Researcher: The target is a flavin reductase family protein from Halobacteria.

Its sequence: MVSGDDFRTTLGTFATGVTVVTFTLDGDDHALTVNSFTSLSLDPPLVLWNCDVDASSHDLLEKADNYAVNILTEDQEELSTRFAGQHHEMDDPFEGIDLFRSETGAPIFEDTLAYLDCTIDARHEGGDHTIFVGRVEDAAVQNPDEQPLIFFRGNYEELAE

The starting nanobody: QVQLVESGGGVVQPGRSLRLSCAASGFTVNDGRMGWYRQAPGKQRELVASIARGSDRTYYADSVKGRFTISRDNSKNTMYLQMNSLKPEDTAVYYCAKLDWDGISELKVVWGQGTQVTVSS

Co-folded model of the target and the binder:
């Protein structure tokens, strides 16, 4: 039997980037910071990420049609932290953030490393999380000379020079 | 469980000093990025200072550079904010914060309950 602490510690050794998943529902924009983003398919172009069924965004995502994945640069730790819970203490968590929209209508941050603009293609139950499969309708590297924000062993890290 | 308890706030005159403490449990203070935030009445909570995992790398907001110093003491599992040359505009509730991860997907920030700092003559 794998303990929860051993499981989390082991998973944390798999270094990832950091993303903010953004979406629109009923005219309101929403976001949350996750590191469970991964690629899935080239043809059709699919990605996925996982959302806790108990997360406040989960019920909204069950109704949403789209999301964007915003891949953060190493200088965007504060943006990551904002949508990692700080936004629940704010009247307008998107204030002061430059946004645009591409094919699906999901909000996209203007100054990240890269984005993927997705329609929700499928939802799959995965224990205490839902897998949100996205069909990529648009994607771009926005700042090709910037370094990514890294997540490793439960902490923000940077690539070495 | 990750828990953070702030202490050391109080009422002080301008130009004086205070030292805030953040006692941590459920993790080792040297093993993660931690920070101090503050929230003045009617304002959004803002980052004041942070300190990186296992290193001397620190960040300070421009409004506090040269006056405030973040540090940690691994033997007491405690992070500190030394606040010198305090000004009335430093009046706020100060929160310590730690990045926490659910182990699967969502990044979350754990906050302490806050400690009031009031700078007035």
């Amino acid at each position: 039997m794998v303990s929860g602490d051993d499981f989390r510690t082991t998973l944390g050794t798999f270094a990832t980037g950091v993303t903010v998943v953004t979406f629109t529902l009923d005219g309101d924009d929403h976001a949350l910071t996750v590191n469970s983003f991964t690629s899935l398919s080239l043809d059709p172009p699919l990605v996925l990420w996982n959302c806790d069924v108990d997360a406040s965004s989960h019920d909204l995502l069950e109704k949403a049609d789209n999301y964007a994945v915003n891949i953060l640069t190493e200088d965007q730790e504060e943006l990551s932290t904002r949508f990692a819970g700080q936004h629940h203490e704010m009247d307008d968590p998107f204030e002061g953030i430059d946004l645009f929209r591409s094919e699906t209508g999901a909000p996209i941050f203007e100054d990240t490393l890269a984005y993927l603009d997705c329609t929700i293609d499928a939802r799959h139950e995965g224990g205490d999380h839902t897998i949100f499969v996205g069909r990529v309708e648009d994607a771009a590297v926005q700042n090709p000379d910037e370094q990514p924000l890294i997540f490793f062993r439960g902490n923000y890290e940077e690539l070495a020079e | 469980q990750v828990q953070l308890v702030e202490s050391g706030g109080g009422v002080v005159q301008p130009g004086r000093s205070l030292r805030l403490s953040c006692a941590a449990s459920g993790f080792t203070v040297n093993d993660g990025r931690m920070g101090w935030y503050r929230q003045a009445p009617g304002k959004q909570r803002e980052l004041v200072a942070s300190i990186a995992r296992g290193s001397d790398r620190t960040y300070y907001a421009d409004s506090v550079k040269g006056r405030f110093t973040i540090s940690r003491d691994n033997s007491k599992n405690t992070m500190y904010l030394q606040m010198n040359s305090l000004k009335p505009e430093d009046t706020a509730v100060y929160y310590c914060a730690k990045l926490d991860w659910d182990g699967i997907s969502e990044l979350k920030v754990v906050w302490g309950q806050g400690t009031q700092v009031t700078v007035s003559s």

Where is the site?

Modeller: It spans target strand and loop residues around Thr33 to Ser36 and Asn50 to Asp52, a helix bearing Glu77 and Thr81, and the aromatic pair Phe151 and Tyr156. All structures and binding effects here are computed, not measured. Numbering is sequential along each chain, with no antibody scheme.

Researcher: What does valine 109 to alanine, in the binder's CDR3, do?

Modeller: It is predicted to boost binding, and this mutant becomes the parent sequence. Valine rests against target Thr81 and shares a backbone hydrogen bond with Ala84, whereas alanine only grazes them. Framework contacts with target Gln86 also go, so the contacts don't explain the gain.

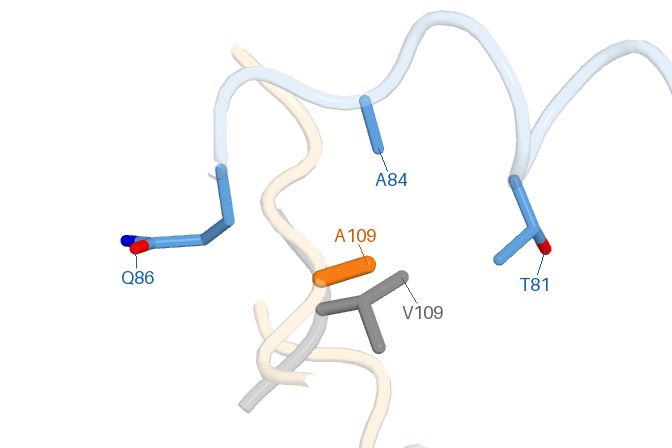
Valine 109 to alanine, with the old side chain gray, the new one orange, and target Thr81, Ala84 and Gln86 blue. Dashes in these pictures mark polar contacts in a single prediction; the discussion ignores those that don't recur across predictions.

Researcher: And arginine 33 to tyrosine in CDR1, with tryptophan 101 to glutamine in CDR3?

Modeller: Predicted affinity rises, and both mutations are kept. Tyrosine replaces a salt bridge to target Glu77 with a hydrogen bond and lies against Glu77, Asn155 and Tyr156. Glutamine gives up tryptophan's packing around target Leu11, Asn35 and Phe151, while binder Glu106 gains hydrogen bonds to target Asp52 and His129. This mutant alone can't apportion the credit.

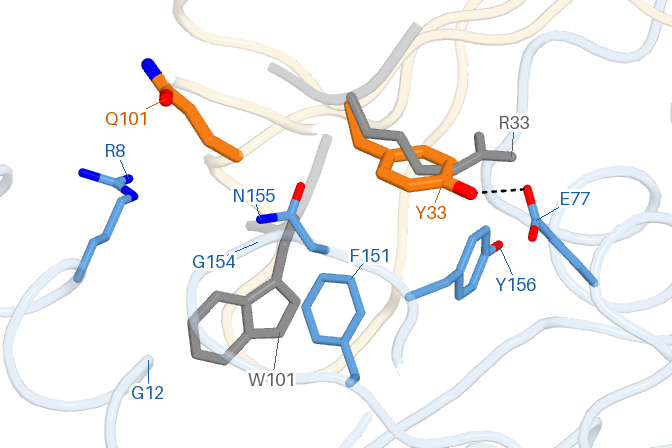
Arginine 33 to tyrosine and tryptophan 101 to glutamine, with target Arg8, Glu77, Phe151 and Tyr156.

Researcher: What about glutamate 106 to serine with alanine 109 to proline, both in CDR3?

Modeller: That mutant is far less likely to bind, by the model, and has no reliable placement. Glutamate's hydrogen bonds to target Asp52 and His129 may be beyond serine's reach. Proline lacks an amide hydrogen and could disturb the backbone pairing with target Ala84.

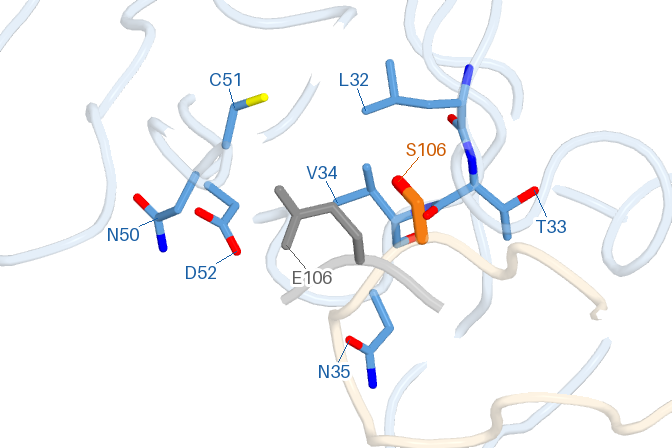
Glutamate 106 to serine, overlaid on the parent's pose, near target Asn50, Cys51 and Asp52.

Researcher: How does serine 105 to glutamate, in the same loop, fare?

Modeller: Predicted affinity falls sharply. Serine hydrogen-bonds to target Ser36 and the backbone of Asn50. Glutamate keeps backbone pairing with target Asn35 but loses the Asn50 bond, and binder Glu106 loses its bond to target His129. This niche probably suits a small, neutral side chain.

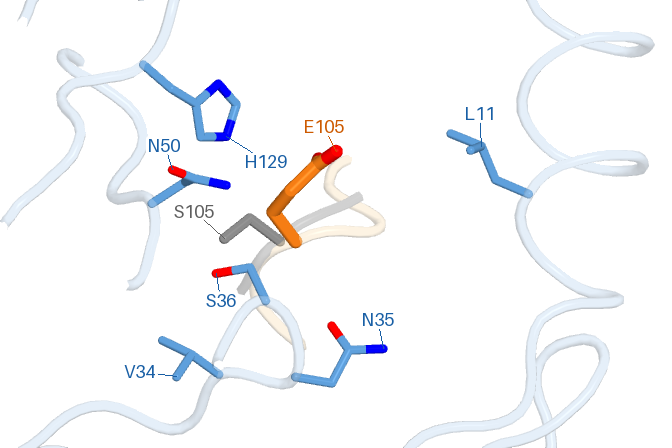
Serine 105 to glutamate, among target Asn35, Ser36, Asn50 and His129.

Researcher: And glutamate 106 to serine alone?

Modeller: It is predicted to weaken binding. Glutamate lies against target Cys51 and Asp52, bonding to the Asp52 backbone and to His129; serine merely brushes Thr33 to Asn35. Glutamate's reach seems to be worth having, despite the like charge nearby.

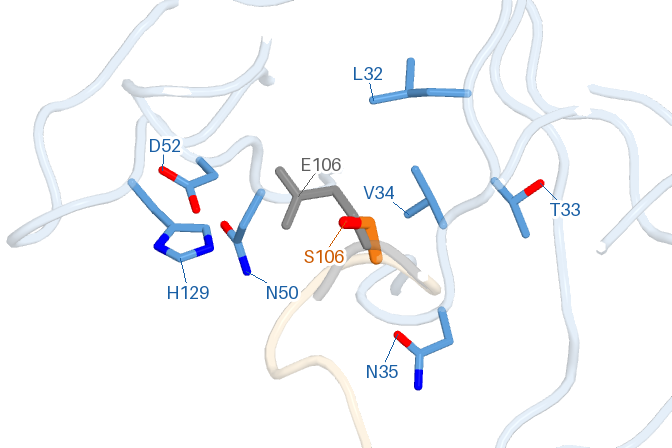
Glutamate 106 to serine, with target Thr33, Asn35, Asp52 and His129.

Researcher: What of serine 105 to arginine with leucine 107 to isoleucine?

Modeller: The pair underperforms in silico. Arginine reaches the backbone of target Leu11 and Phe14, abandoning Asn50. Isoleucine still touches target Phe151 and adds Val18, but lacks leucine's Tyr156 contact and backbone bonds to Thr33 and Gly85. Either mutation could be responsible.

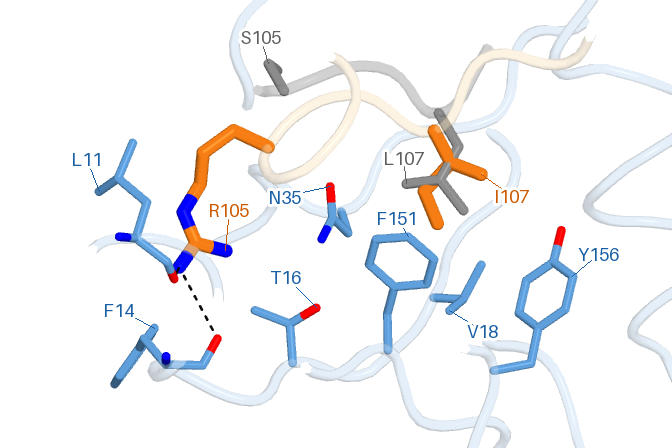
Serine 105 to arginine and leucine 107 to isoleucine, with target Leu11, Phe14, Val18 and Phe151.

Researcher: Suppose we revert tyrosine 33 to arginine?

Modeller: That is predicted to diminish binding, so tyrosine helps in its own right. Arginine restores the salt bridge to target Glu77 and still touches Asn155 and Tyr156. A ring that both packs against Glu77 and hydrogen-bonds to it apparently serves better than an opposite charge.

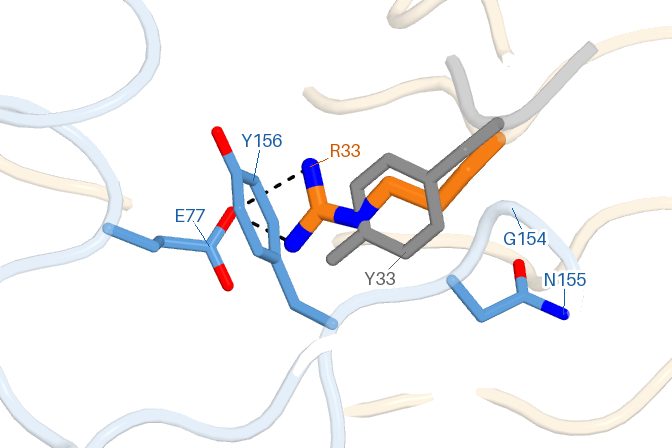
Tyrosine 33 to arginine, beside target Glu77, Asn155 and Tyr156.

Researcher: And tyrosine 33 to threonine, with aspartate 102 to glutamine in CDR3?

Modeller: Predicted affinity drops steeply. Threonine hydrogen-bonds to target Asn155 but loses Glu77 and Tyr156. Glutamine makes a backbone bond to target Arg8, which aspartate hardly meets. Losing the ring is a plausible cause, though it isn't isolated.

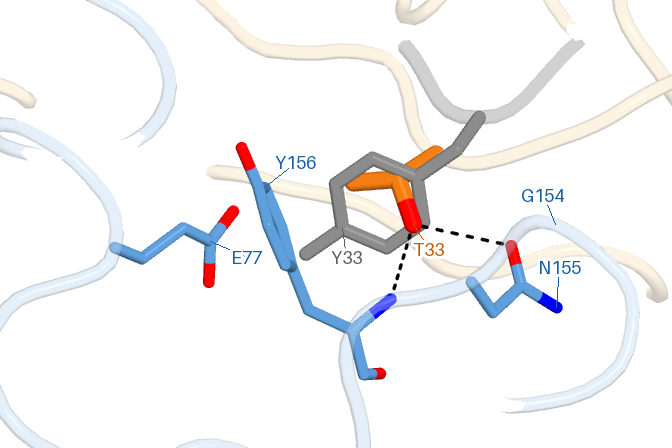
Tyrosine 33 to threonine, facing target Glu77, Asn155 and Tyr156.

Researcher: What happens with alanine 97 to valine and glutamine 101 to isoleucine, in CDR3?

Modeller: Predicted binding is about level, and the parent sequence stays. Old and new residues alike only skim the target, position 97 at Thr81 and position 101 at Arg8, with isoleucine also grazing Gly154. Such light contact may explain the tolerance.

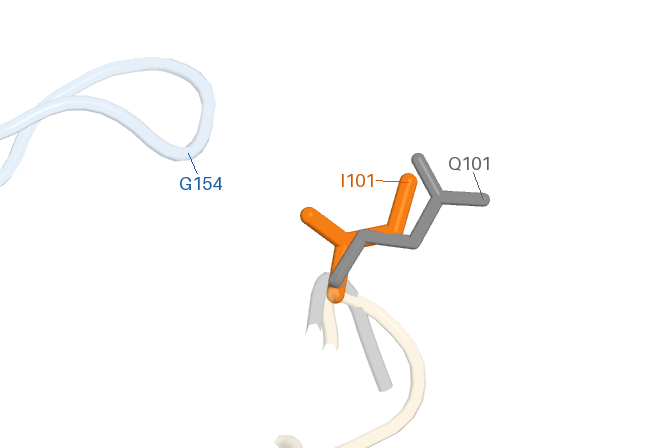
Glutamine 101 to isoleucine, near target Gly154.

Researcher: How about leucine 99 to lysine with aspartate 102 to threonine, also in CDR3?

Modeller: The model makes binding much less likely and finds no dependable pose. Leucine sits against target Tyr156, while aspartate scarcely touches the target. Putting a charge into that hydrophobic contact is the likelier problem, though both mutations may contribute.

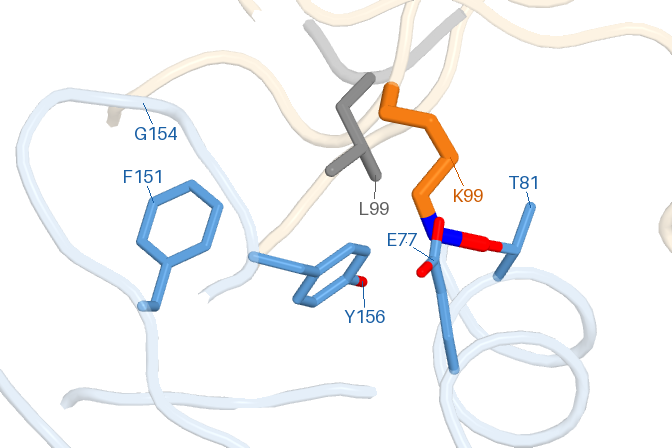
Leucine 99 to lysine, with target Thr81, Phe151 and Tyr156.

Researcher: And leucine 99 to histidine with alanine 109 to serine?

Modeller: This mutant underperforms badly in silico. Histidine touches target Thr81 instead of Tyr156, and binder Tyr37 loses its hydrogen bond to that threonine. Serine preserves the backbone bond to target Ala84, so suspicion falls mainly on the lost leucine packing.

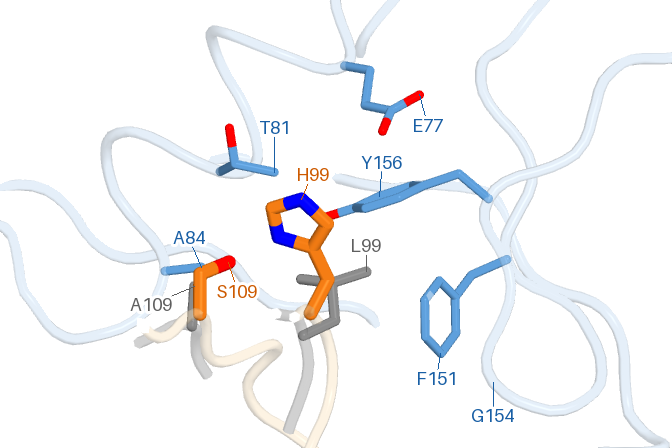
Leucine 99 to histidine and alanine 109 to serine, with target Thr81, Ala84 and Tyr156.

Researcher: What about arginine 53 to glutamine in CDR2, with leucine 107 to serine?

Modeller: They are predicted to weaken binding greatly, leaving no trustworthy pose. In the parent sequence, Arg53 bonds to target Arg153 and Asn155, and Leu107 nestles among target Thr33, Asn35, Phe151 and Tyr156. Small, polar serine probably leaves that space unfilled, but the two effects can't be separated.

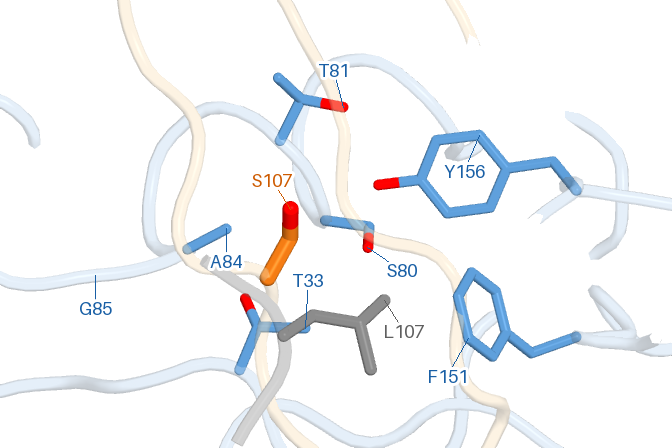
Leucine 107 to serine, overlaid on the parent's pose, among target Thr33, Phe151 and Tyr156.

Researcher: And arginine 57 to tyrosine in CDR2, with glutamate 106 to threonine?

Modeller: Predicted affinity falls a long way, and the binder can't be placed with confidence. Tyrosine cannot reproduce arginine's salt bridge to target Glu157, and threonine may be too short for glutamate's contacts around target Asp52. Either loss could matter.

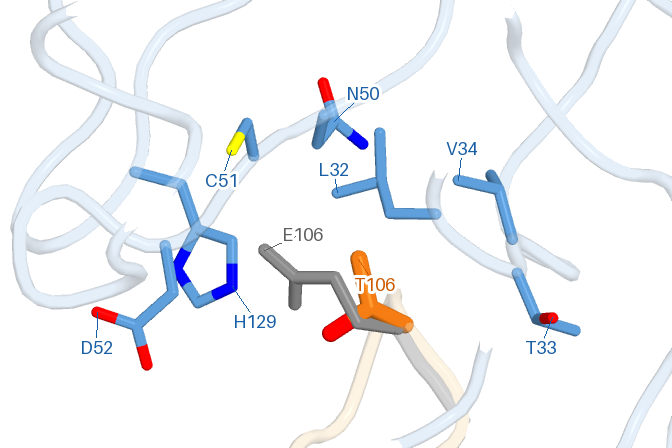
Glutamate 106 to threonine, near target Cys51, Asp52 and His129.

Researcher: What of tyrosine 33 to histidine with arginine 53 to phenylalanine?

Modeller: This mutant outperforms in silico and becomes the parent sequence. Histidine keeps a hydrogen bond to target Glu77 and adds others to Asn155 and the Tyr156 backbone. Phenylalanine retains the backbone bond to target Asn155 and loses the bond to Arg153, but removing a positive charge near that arginine might help. Binder Gln101 also gains a bond to target Gly154.

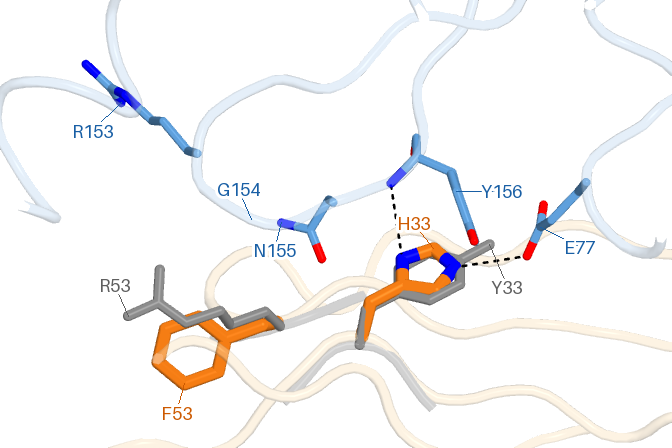
Tyrosine 33 to histidine and arginine 53 to phenylalanine, with target Glu77, Arg153, Asn155 and Tyr156.

Researcher: And histidine 33 to isoleucine with glutamate 106 to serine?

Modeller: Binding is predicted to diminish severely, with no credible pose. Isoleucine can't make histidine's side-chain hydrogen bonds to target Glu77 and Asn155. Serine, already unfavorable alone, presumably forfeits the contacts with target Cys51 and Asp52 again.

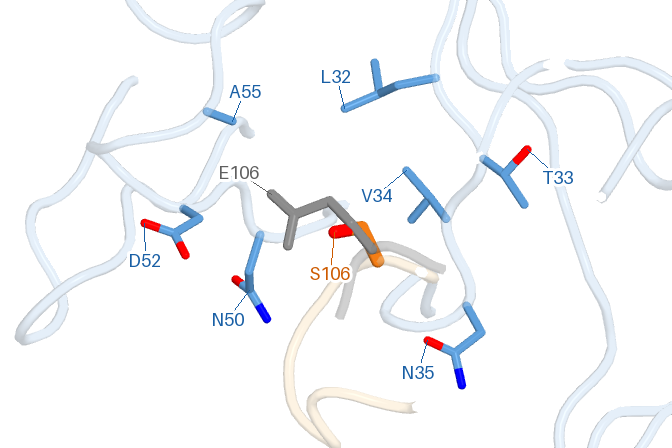
Glutamate 106 to serine, beside target Thr33, Asn50 and Asp52.

Researcher: How about histidine 33 to proline, with isoleucine 104 to serine in CDR3?

Modeller: By the model, this mutant is far less likely to bind. Proline touches only target Gly154, losing histidine's hydrogen bonds. Serine gives up isoleucine's packing against target Leu11 and His129. Both the polar and the hydrophobic loss may count.

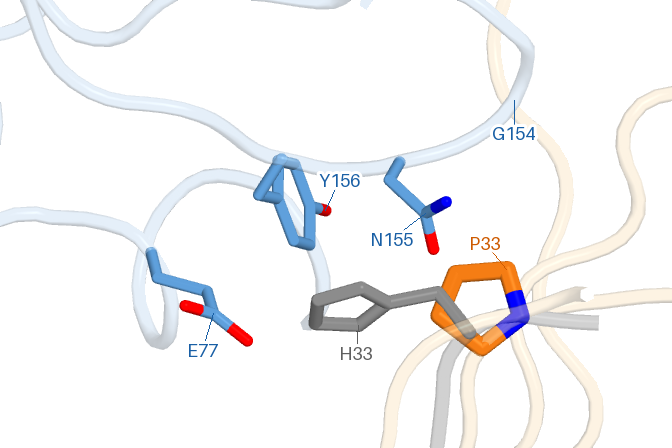
Histidine 33 to proline, with target Glu77, Gly154, Asn155 and Tyr156.

Researcher: And histidine 33 to tyrosine alone?

Modeller: Predicted affinity is essentially unchanged, and histidine stays. Tyrosine lacks histidine's extra hydrogen bonds, but both rings bond to target Glu77 and lie against Asn155 and Tyr156. That suggests binder Phe53 supplies most of the earlier pair's gain.

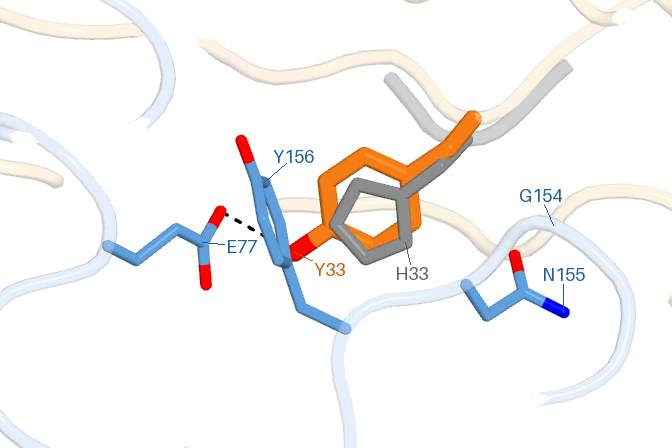
Histidine 33 to tyrosine, beside target Glu77, Asn155 and Tyr156.

Researcher: Which design ranks highest overall?

Modeller: The one carrying His33, Phe53, Gln101 and Ala109. It far outperforms the starting nanobody in silico, and its interface is predicted with confidence.

Its sequence: QVQLVESGGGVVQPGRSLRLSCAASGFTVNDGHMGWYRQAPGKQRELVASIAFGSDRTYYADSVKGRFTISRDNSKNTMYLQMNSLKPEDTAVYYCAKLDQDGISELKAVWGQGTQVTVSS

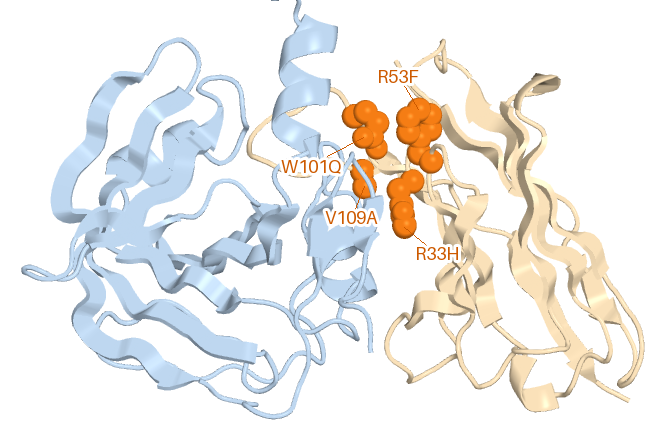
The whole final complex, with the target pale blue, the binder pale orange, and side chains that differ from the start as orange spheres.

Researcher: So what does this target want from a binder?

Modeller: The predictions favor a CDR3 whose backbone pairs with target Thr33, Asn35 and Ala84, with leucines at binder positions 99 and 107 covering target Phe151 and Tyr156. They favor a small serine at 105, by target Ser36 and Asn50, and a long glutamate at 106, reaching the target's Asp52 backbone. Binder position 33 does best with a hydrogen-bonding ring, histidine or tyrosine, facing target Glu77. Alanine is preferred to valine at 109, and phenylalanine apparently to arginine at 53, while 97 and 101 seem tolerant.

In the binder, they argue against glutamate at 105, serine at 106 and arginine at 33. On the weaker evidence of paired mutations, also avoid polar residues at 99 or 107, threonine, isoleucine or proline at 33, proline at 109, and losing the packing of Ile104 or the salt bridge from Arg57 to target Glu157.